# Mutating a minibinder against a GIY-YIG nuclease family protein

The target is a GIY-YIG nuclease family protein from Gammaproteobacteria.

Target sequence: MSDEWHLYVLHCADGRLYAGISTDPQRRLGEHAAGGQRAAKALRGKGPFAVVFTQLIGSRAEAQRAEYRFKQLTRPQKNKVIDQACFNWLDDA

Starting minibinder sequence: SLEEALREALRLLEQARRRGMDFFIYANGDFVVRYEIEDGRPHAYVIIREGDRERVFPYELPEQ

This is the structural model for those sequences.
């Protein structure tokens, strides 16, 4: 496998931000947009979504850590990451 | 409405472009708006869902 894992973030119609990781976020999110059997169950019935952030992270383990750290942010902090288009997921070592 | 949702999707597409995102997708039950980079060039599409059918329309991106 490769060190090509990305963090991605979706804004959903219920106002929530959904975070995930993938080695090919463009293809994965295209599957979600299609809405069929391959779409993530968590996104079905949520109404519209939009991709608001992506970032190449590295290994799966690093991307999982970045995802965890992103989910721990407050909503204003998440908004700042999205607005800056950069997530410093290693900052508080 | 469909028109309002499409306007919002296109606004978000332009915002994603200004942020330098590699791609963008907005999806709902009626349509998908997507943008991607191919061969260093941005391309955008509106995909309209009509029952079992999808109709794809290229969307002209403004020059930067």
């Amino acid at each position: 496998m490769s060190d090509e894992w990305h963090l991605y973030v979706l804004h959903c119609a219920d106002g929530r931000l959904y975070a995930g990781i993938s080695t090919d976020p463009q293809r994965r999110l295209g599957e979600h947009a299609a809405g069929g059997q391959r779409a993530a169950k968590a996104l079905r019935g949520k109404g519209p979504f939009a991709v608001v952030f992506t970032q190449l992270i590295g290994s799966r383990a690093e991307a999982q850590r970045a995802e965890y750290r992103f989910k721990q942010l407050t909503r204003p902090q998440k908004n700042k990451v999205i607005d800056q288009a950069c997530f410093n997921w290693l900052d508080d070592a | 409405s469909l028109e309002e949702a499409l306007r919002e999707a296109l606004r978000l597409l332009e915002q994603a472009r200004r942020r330098g995102m590699d791609f963008f997708i907005y999806a709902n039950g009626d349509f998908v708006v997507r943008y991607e980079i191919e061969d260093g060039r941005p391309h955008a599409y509106v995909i309209i869902r009509e029952g079992d059918r999808e109709r794809v329309f290229p969307y002209e991106l403004p020059e930067q």

All structures and binding effects described here come from computation, and none is measured.

## Step 1: Ile25→Val

Binder Ile25, in the first strand, rests against target Leu29 and Phe49 and forms a backbone hydrogen bond with target Val51. Shortening it to valine is predicted to weaken binding greatly. The variant has no reliable pose, and the starting design stays the reference. Valine suits strands well, so the likely cost is a shorter reach toward the target's hydrophobic side chains.

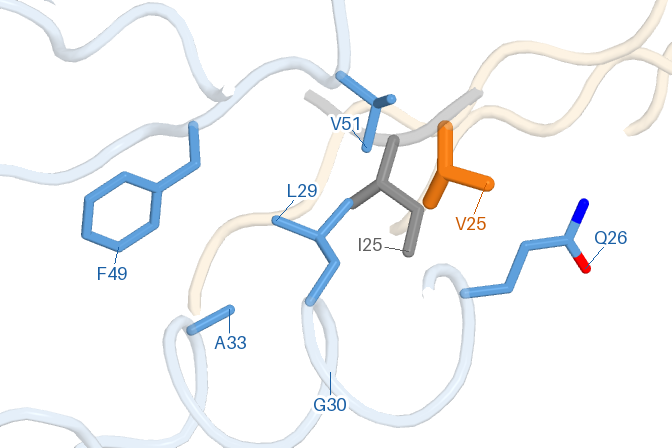
Binder Ile25→Val, with the old side chain in gray, the new one in orange and target residues, including Leu29, Phe49 and Val51, in blue. Here and below, any dashes link polar atoms that lie close in one sampled model; only those that persist from model to model count as bonds in the text.

## Step 2: Phe23→Ser and Arg34→Phe

In the binder's first strand, Phe23 covers target Pro25, Gln26, Leu29, Val51 and Thr54, while second-strand Arg34 grazes target Gln26 and Gly30. Together, serine at 23 and phenylalanine at 34 are predicted to weaken binding sharply. No dependable complex emerges. Removing a ring from a largely nonpolar patch is a plausible cause, but either mutation could be responsible.

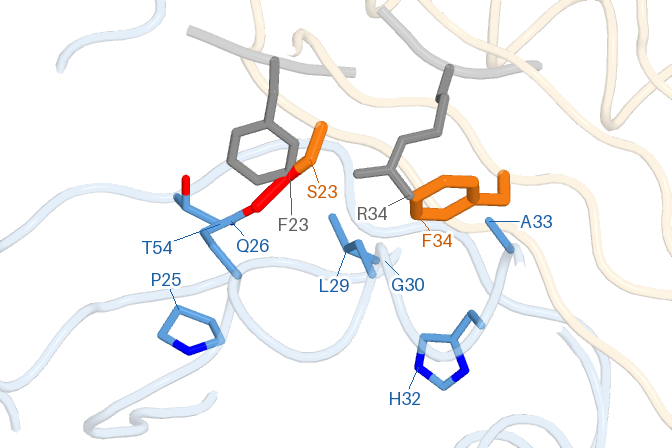
Binder Phe23→Ser and Arg34→Phe near target Pro25, Gln26, Leu29 and Gly30.

## Step 3: Ala27→Arg

Arginine replaces binder Ala27, a first-strand residue that touches target Ala33 and Phe49 and shares a backbone hydrogen bond with the latter. Predicted binding weakens greatly. The binder's placement becomes uncertain, perhaps because a long, charged side chain cannot fit where the two backbones come so close.

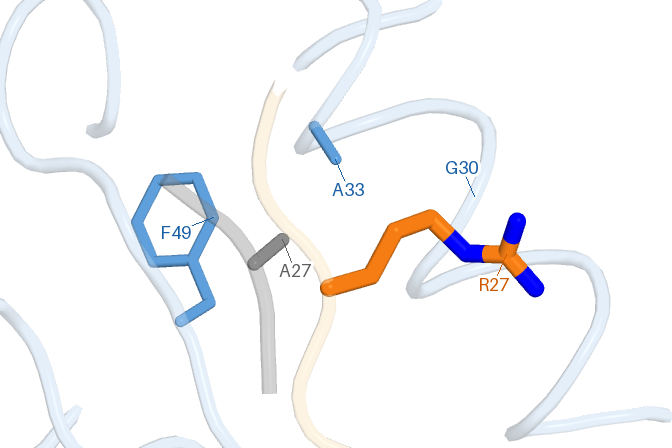
Binder Ala27→Arg beside target Gly30, Ala33 and Phe49.

## Step 4: Arg34→His

Binder Arg34, with its faint contacts to target Gln26 and Gly30, now changes alone, to histidine. The mutation is predicted to weaken binding severely and leaves no trustworthy pose. Such light contacts do not explain so large an effect.

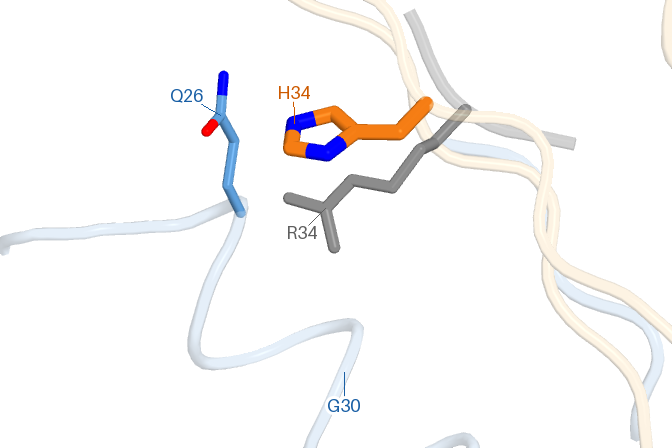
Binder Arg34→His opposite target Gln26 and Gly30.

## Step 5: Tyr26→Asp and Arg34→Tyr

Binder Tyr26, a first-strand residue lying against target Pro48, becomes aspartate, and binder Arg34, near target Gln26 and Gly30, becomes tyrosine. The pair is predicted to weaken binding, though less than the earlier mutations. The new contacts are uncertain. Aspartate is a poor strand former and offers proline little nonpolar surface, but its effect cannot be separated from the loss of arginine.

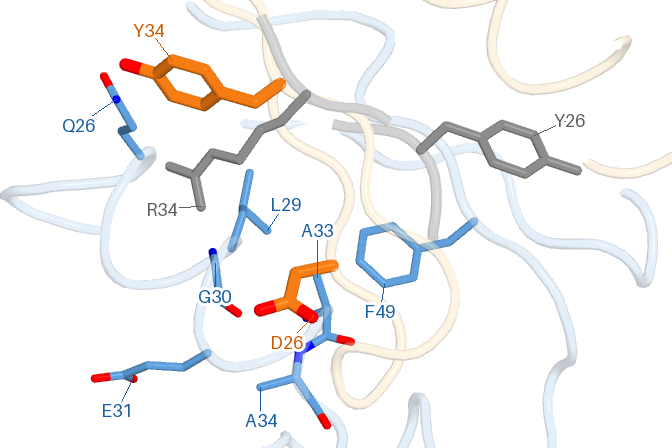
Binder Tyr26→Asp and Arg34→Tyr, overlaid on the earlier design's pose, with target Gln26, Gly30, Ala33 and Phe49.

## Step 6: Phe23→Trp

Tryptophan takes the place of binder Phe23 over target Pro25, Gln26, Leu29, Val51 and Thr54. This is predicted to strengthen binding, and the variant becomes the reference. Trp23 meets the same target residues, so its larger ring system probably fills the surface between the target's helix and strand more completely.

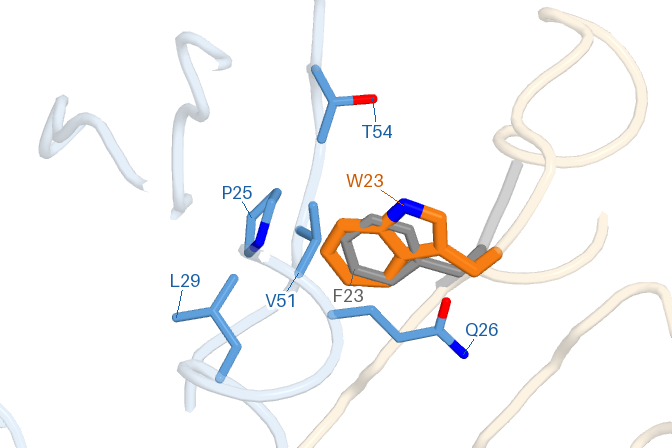
Binder Phe23→Trp among target Pro25, Gln26, Leu29, Val51 and Thr54.

## Step 7: Ala27→His

With Trp23 in place, binder Ala27 changes to histidine at its contact with target Ala33 and Phe49. The prediction is much weaker binding, without a well-defined complex. Histidine and arginine differ in shape and usual charge, but both are far larger than alanine, which suggests a shortage of room.

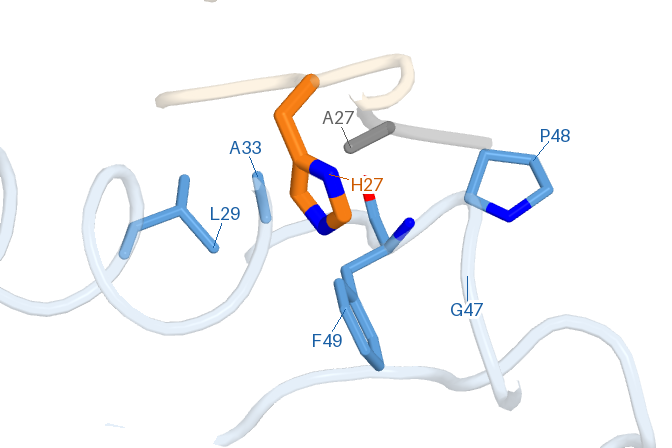
Binder Ala27→His with target Leu29, Ala33, Pro48 and Phe49.

## Step 8: Leu12→Ile

Leu12, in the binder's helix, only brushes target Ala50. Exchanging it for its isomer isoleucine is predicted to weaken binding markedly, and the binder has no settled position. The contact offers little explanation. Isoleucine branches next to the backbone and may disturb the helix or its packing within the binder.

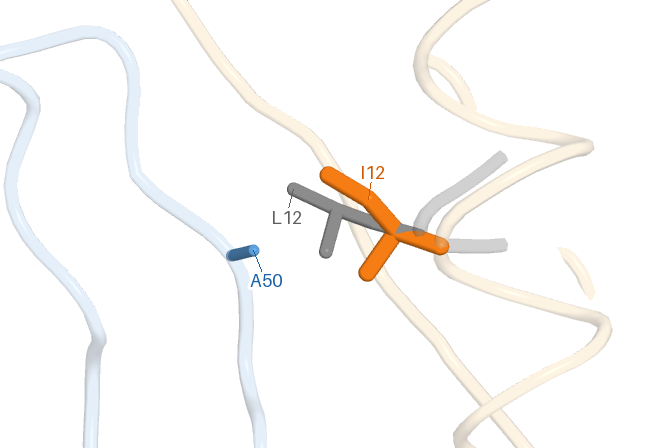
Binder Leu12→Ile near target Ala50.

## Step 9: Leu12→Phe and Phe24→Ser

Binder Leu12, at the edge of target Ala50, becomes phenylalanine, while first-strand Phe24, which lies against target Ala50 and Val51, becomes serine. The combination is predicted to weaken binding greatly.

Phe12 reaches target His11 and Ala50, and Ser24 hydrogen bonds to the backbone of target Val51. Elsewhere, binder Ile25 loses target Phe49, binder Ala27 loses target Ala33, and binder Arg49 gives up its hydrogen bond to the Ala33 backbone. Removing the ring at 24 may shift the strand, although neither mutation is tested alone.

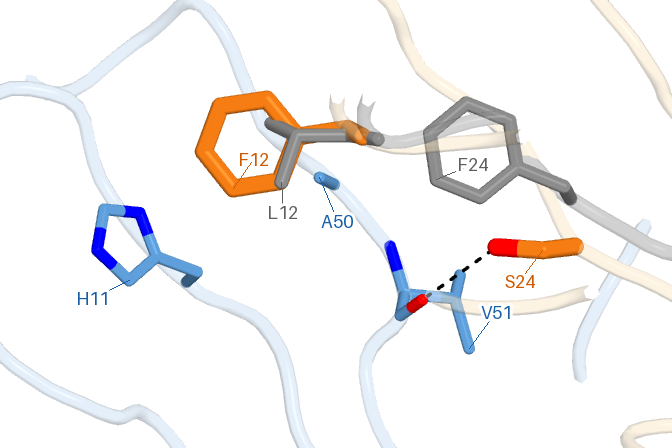
Binder Phe24→Ser and Leu12→Phe with target His11, Ala50 and Val51.

## Step 10: Tyr26→Met

In the reference, binder Tyr26 lightly touches target Pro48, Phe49 and Ala50. Methionine here is predicted to weaken binding substantially, and its contacts cannot be assigned reliably. A flat aromatic side chain may support this strand better than a flexible one, which would also fit the earlier variant carrying aspartate.

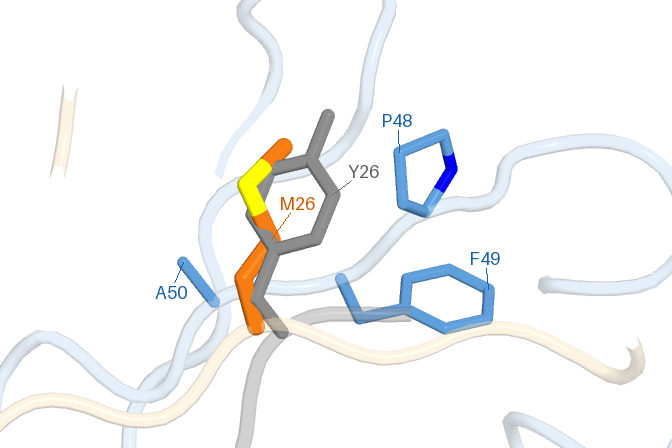
Binder Tyr26→Met along target Pro48, Phe49 and Ala50.

## Step 11: Arg34→Pro

Proline replaces binder Arg34, which still skims target Gln26 and Gly30. Binding is predicted to weaken steeply, with no credible pose. Proline lacks the backbone NH used in strand pairing, but histidine also fares poorly, so arginine itself may supply something the contacts do not reveal.

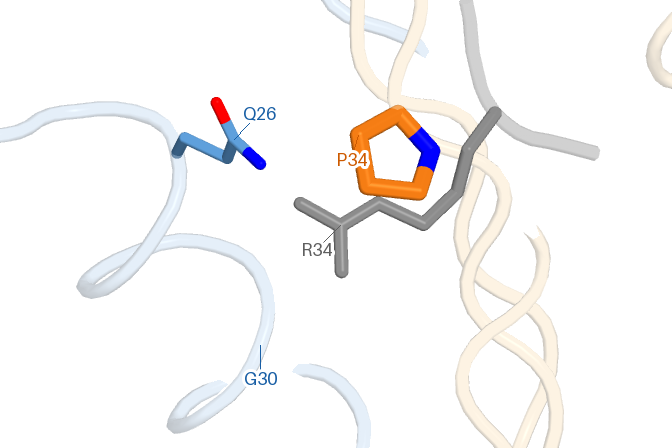
Binder Arg34→Pro facing target Gln26 and Gly30.

## Step 12: Leu12→Phe and Asn28→Asp

Binder Leu12, just touching target Ala50, becomes phenylalanine, and binder Asn28, which meets target Pro48 from the end of the first strand, becomes aspartate. These mutations are predicted to strengthen binding greatly. Both join Trp23 in the new reference.

Phe12 spreads over target His11, Ala50 and Val52, while Asp28 keeps the contact with target Pro48. The ring plausibly gives the binder's helix a broader hold on the target's sheet, this time with Phe24 still present. The new negative charge may also help, so the credit belongs to the pair.

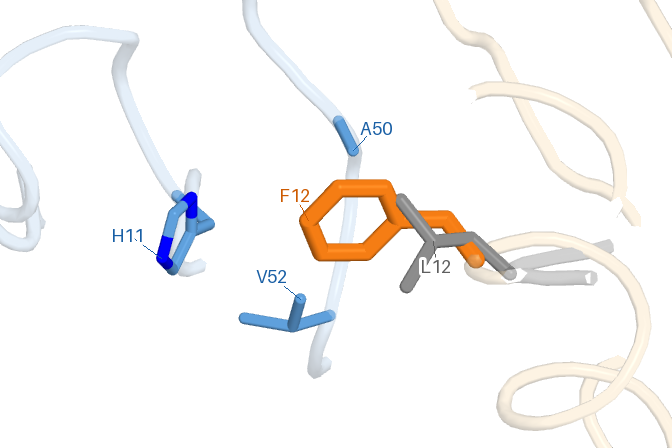
Binder Leu12→Phe against target His11, Ala50 and Val52.

## Step 13: Phe24→Ile and Glu36→Asp

Isoleucine replaces binder Phe24 over target Ala50 and Val51, and aspartate replaces second-strand Glu36, which has a marginal contact with target Gln26. Predicted binding is far weaker, and the docking is uncertain. As in step 9, the missing ring at 24 is a suspect, though the shorter acid could contribute.

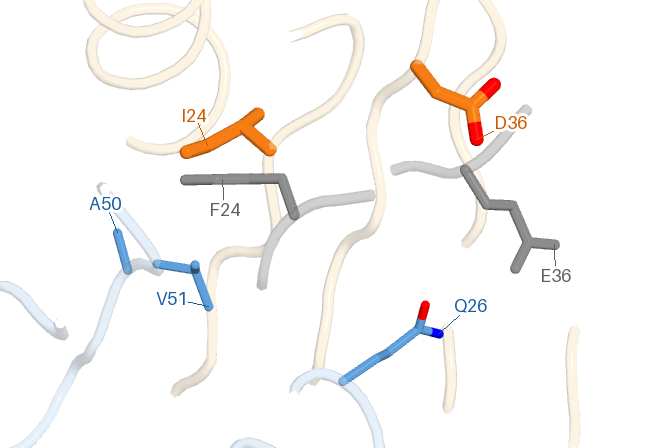
Binder Phe24→Ile and Glu36→Asp with target Gln26, Ala50 and Val51.

## Step 14: Phe12→Leu and Met21→Lys

Binder Phe12, on target His11, Ala50 and Val52, returns to leucine. Binder Met21, a loop residue against target Val51 and Val52, becomes lysine. The two are predicted to weaken binding heavily, and no clear arrangement results. Both likely reduce the nonpolar cover around target Val52, one by removing a ring and the other by adding a charge, but their shares are unknown.

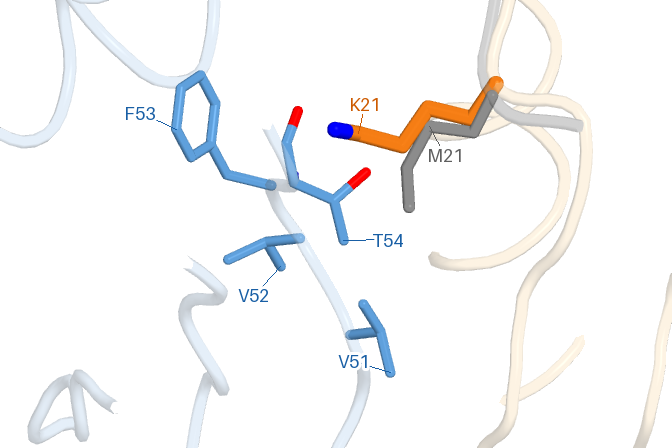
Binder Met21→Lys, superimposed on the earlier design's pose, beside target Val51, Val52, Phe53 and Thr54.

## Step 15: Trp23→Ile

Binder Trp23 spans target Pro25, Gln26, Leu29, Val51 and Thr54. Mutation to isoleucine is predicted to weaken binding greatly. Of those partners, Ile23 retains only Pro25 and Gln26, and neighboring binder Phe24 loses target Val51. Hydrophobicity alone appears insufficient, as the side chain probably needs the breadth to bridge helix and strand.

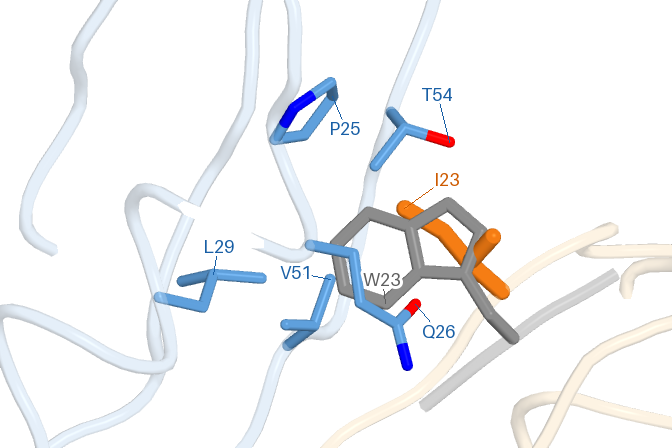
Binder Trp23→Ile with target Pro25, Gln26, Leu29, Val51 and Thr54.

## Step 16: Glu36→Leu

Binder Glu36, in slight contact with target Gln26, becomes leucine. Predicted binding is essentially unchanged, and the reference keeps glutamate. Leu36 touches the same residue just as lightly, suggesting that the charge here matters little.

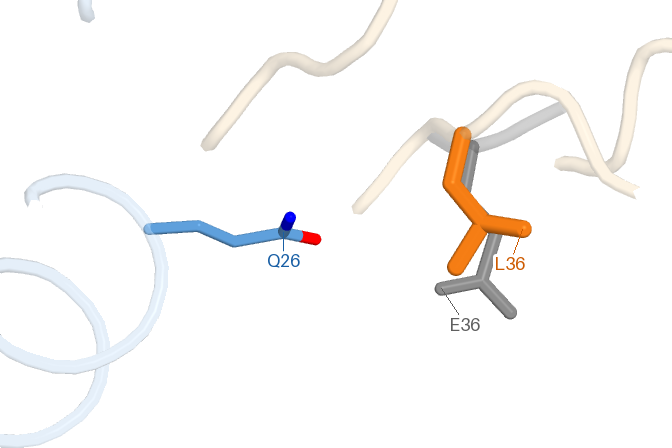
Binder Glu36→Leu next to target Gln26.

## Step 17: Gly29→Tyr

Tyrosine replaces binder Gly29, a loop residue that grazes target Ala33. The mutation is predicted to leave binding about the same and is not carried forward. Tyr29 finds no lasting partner on the target, and binder Tyr26 loses its contact with target Ala50. The added ring probably points away from the interface.

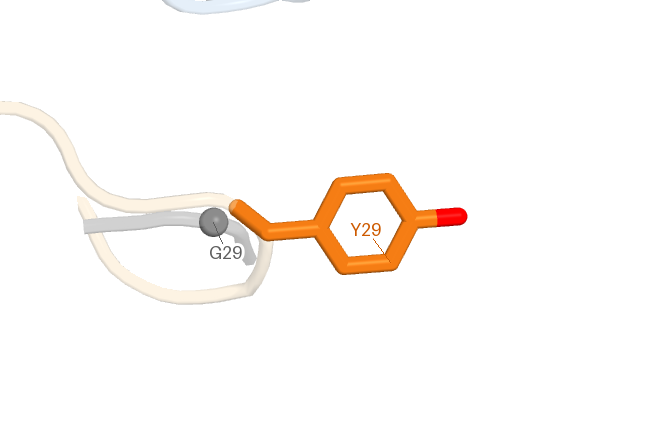
Binder Gly29→Tyr, with no target residue near enough to be drawn.

## Step 18: Phe24→Tyr and Asp28→Asn

Binder Phe24, against target Ala50 and Val51, gains a hydroxyl as tyrosine, and binder Asp28, against target Pro48, reverts to asparagine. Together they are predicted to weaken binding sharply, leaving the pose unresolved. The hydroxyl may be hard to bury, or the lost charge may matter, and this step cannot distinguish the two.

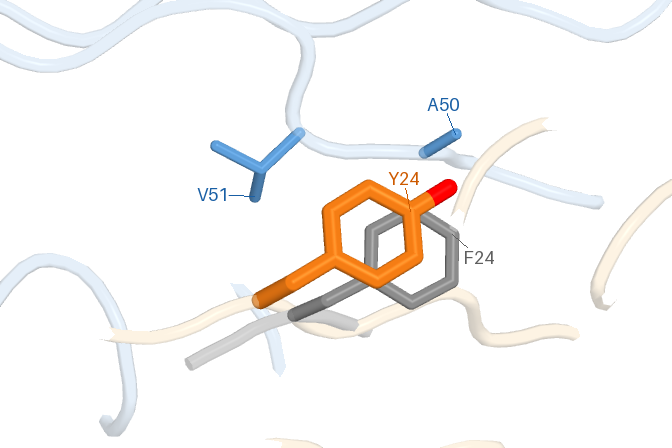
Binder Phe24→Tyr over target Ala50 and Val51.

## Step 19: Arg34→Asn and Glu36→Asp

Two side chains on the binder's second strand shorten: Arg34, which brushes target Gln26 and Gly30, becomes asparagine, and Glu36, also near target Gln26, becomes aspartate. Much weaker binding is predicted, with no reliable placement. This agrees with every other variant lacking Arg34, though Asp36 may add to the loss and the contacts do not account for it.

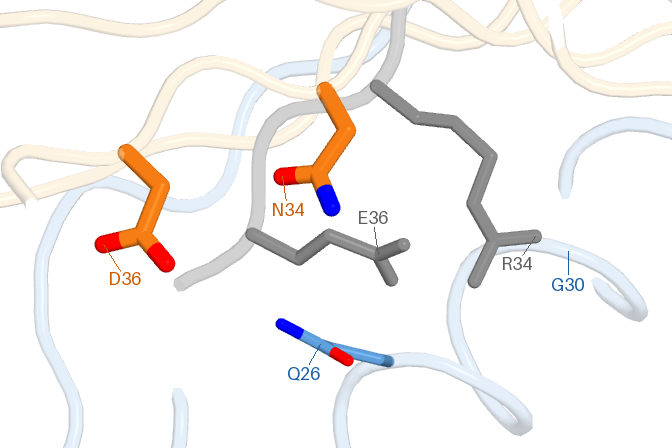
Binder Arg34→Asn and Glu36→Asp near target Gln26 and Gly30.

## The final design and what the target wants

The best design is the reference from step 12, carrying Leu12→Phe, Phe23→Trp and Asn28→Asp. It is predicted to bind far more strongly than the start, and its interface is modelled with confidence.

Final sequence: SLEEALREALRFLEQARRRGMDWFIYADGDFVVRYEIEDGRPHAYVIIREGDRERVFPYELPEQ

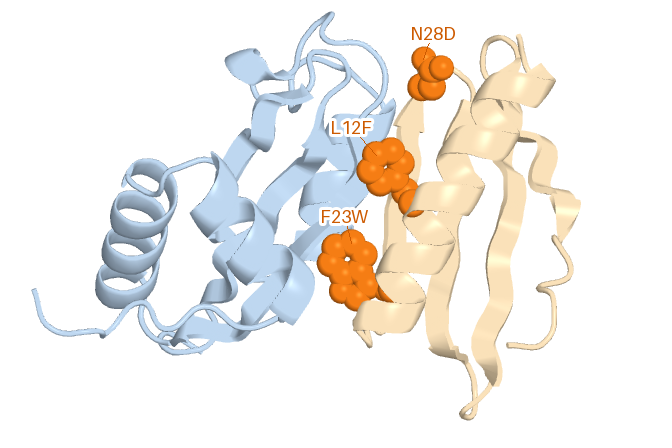
The whole final complex, with the target in pale blue, the binder in pale orange and the side chains that differ from the start as orange spheres.

The predictions favor a binder strand that pairs with the target's sheet, through backbone hydrogen bonds from binder Ile25 to target Val51 and from binder Ala27 to target Phe49. Along this strand they favor a broad aromatic at 23, with tryptophan the best tried, the full reach of isoleucine at 25, tyrosine at 26 and a small side chain at 27. Phenylalanine at 24 also seems preferred, although it changes only in double mutants.

Around the strand, binder Phe12 and Asp28 are favored as a pair. Binder Met21 covers target Val51 and Val52, so a nonpolar residue likely suits it. Binder Arg19 forms a salt bridge with target Asp83, and binder Val32 touches target Ala33, but neither position is varied.

The predictions argue against bulk at binder position 27, smaller side chains at 23 or 25, isoleucine at 12 and replacing Arg34, despite its sparse contacts. Leucine at 36 and tyrosine at 29 are tolerated, with no predicted gain.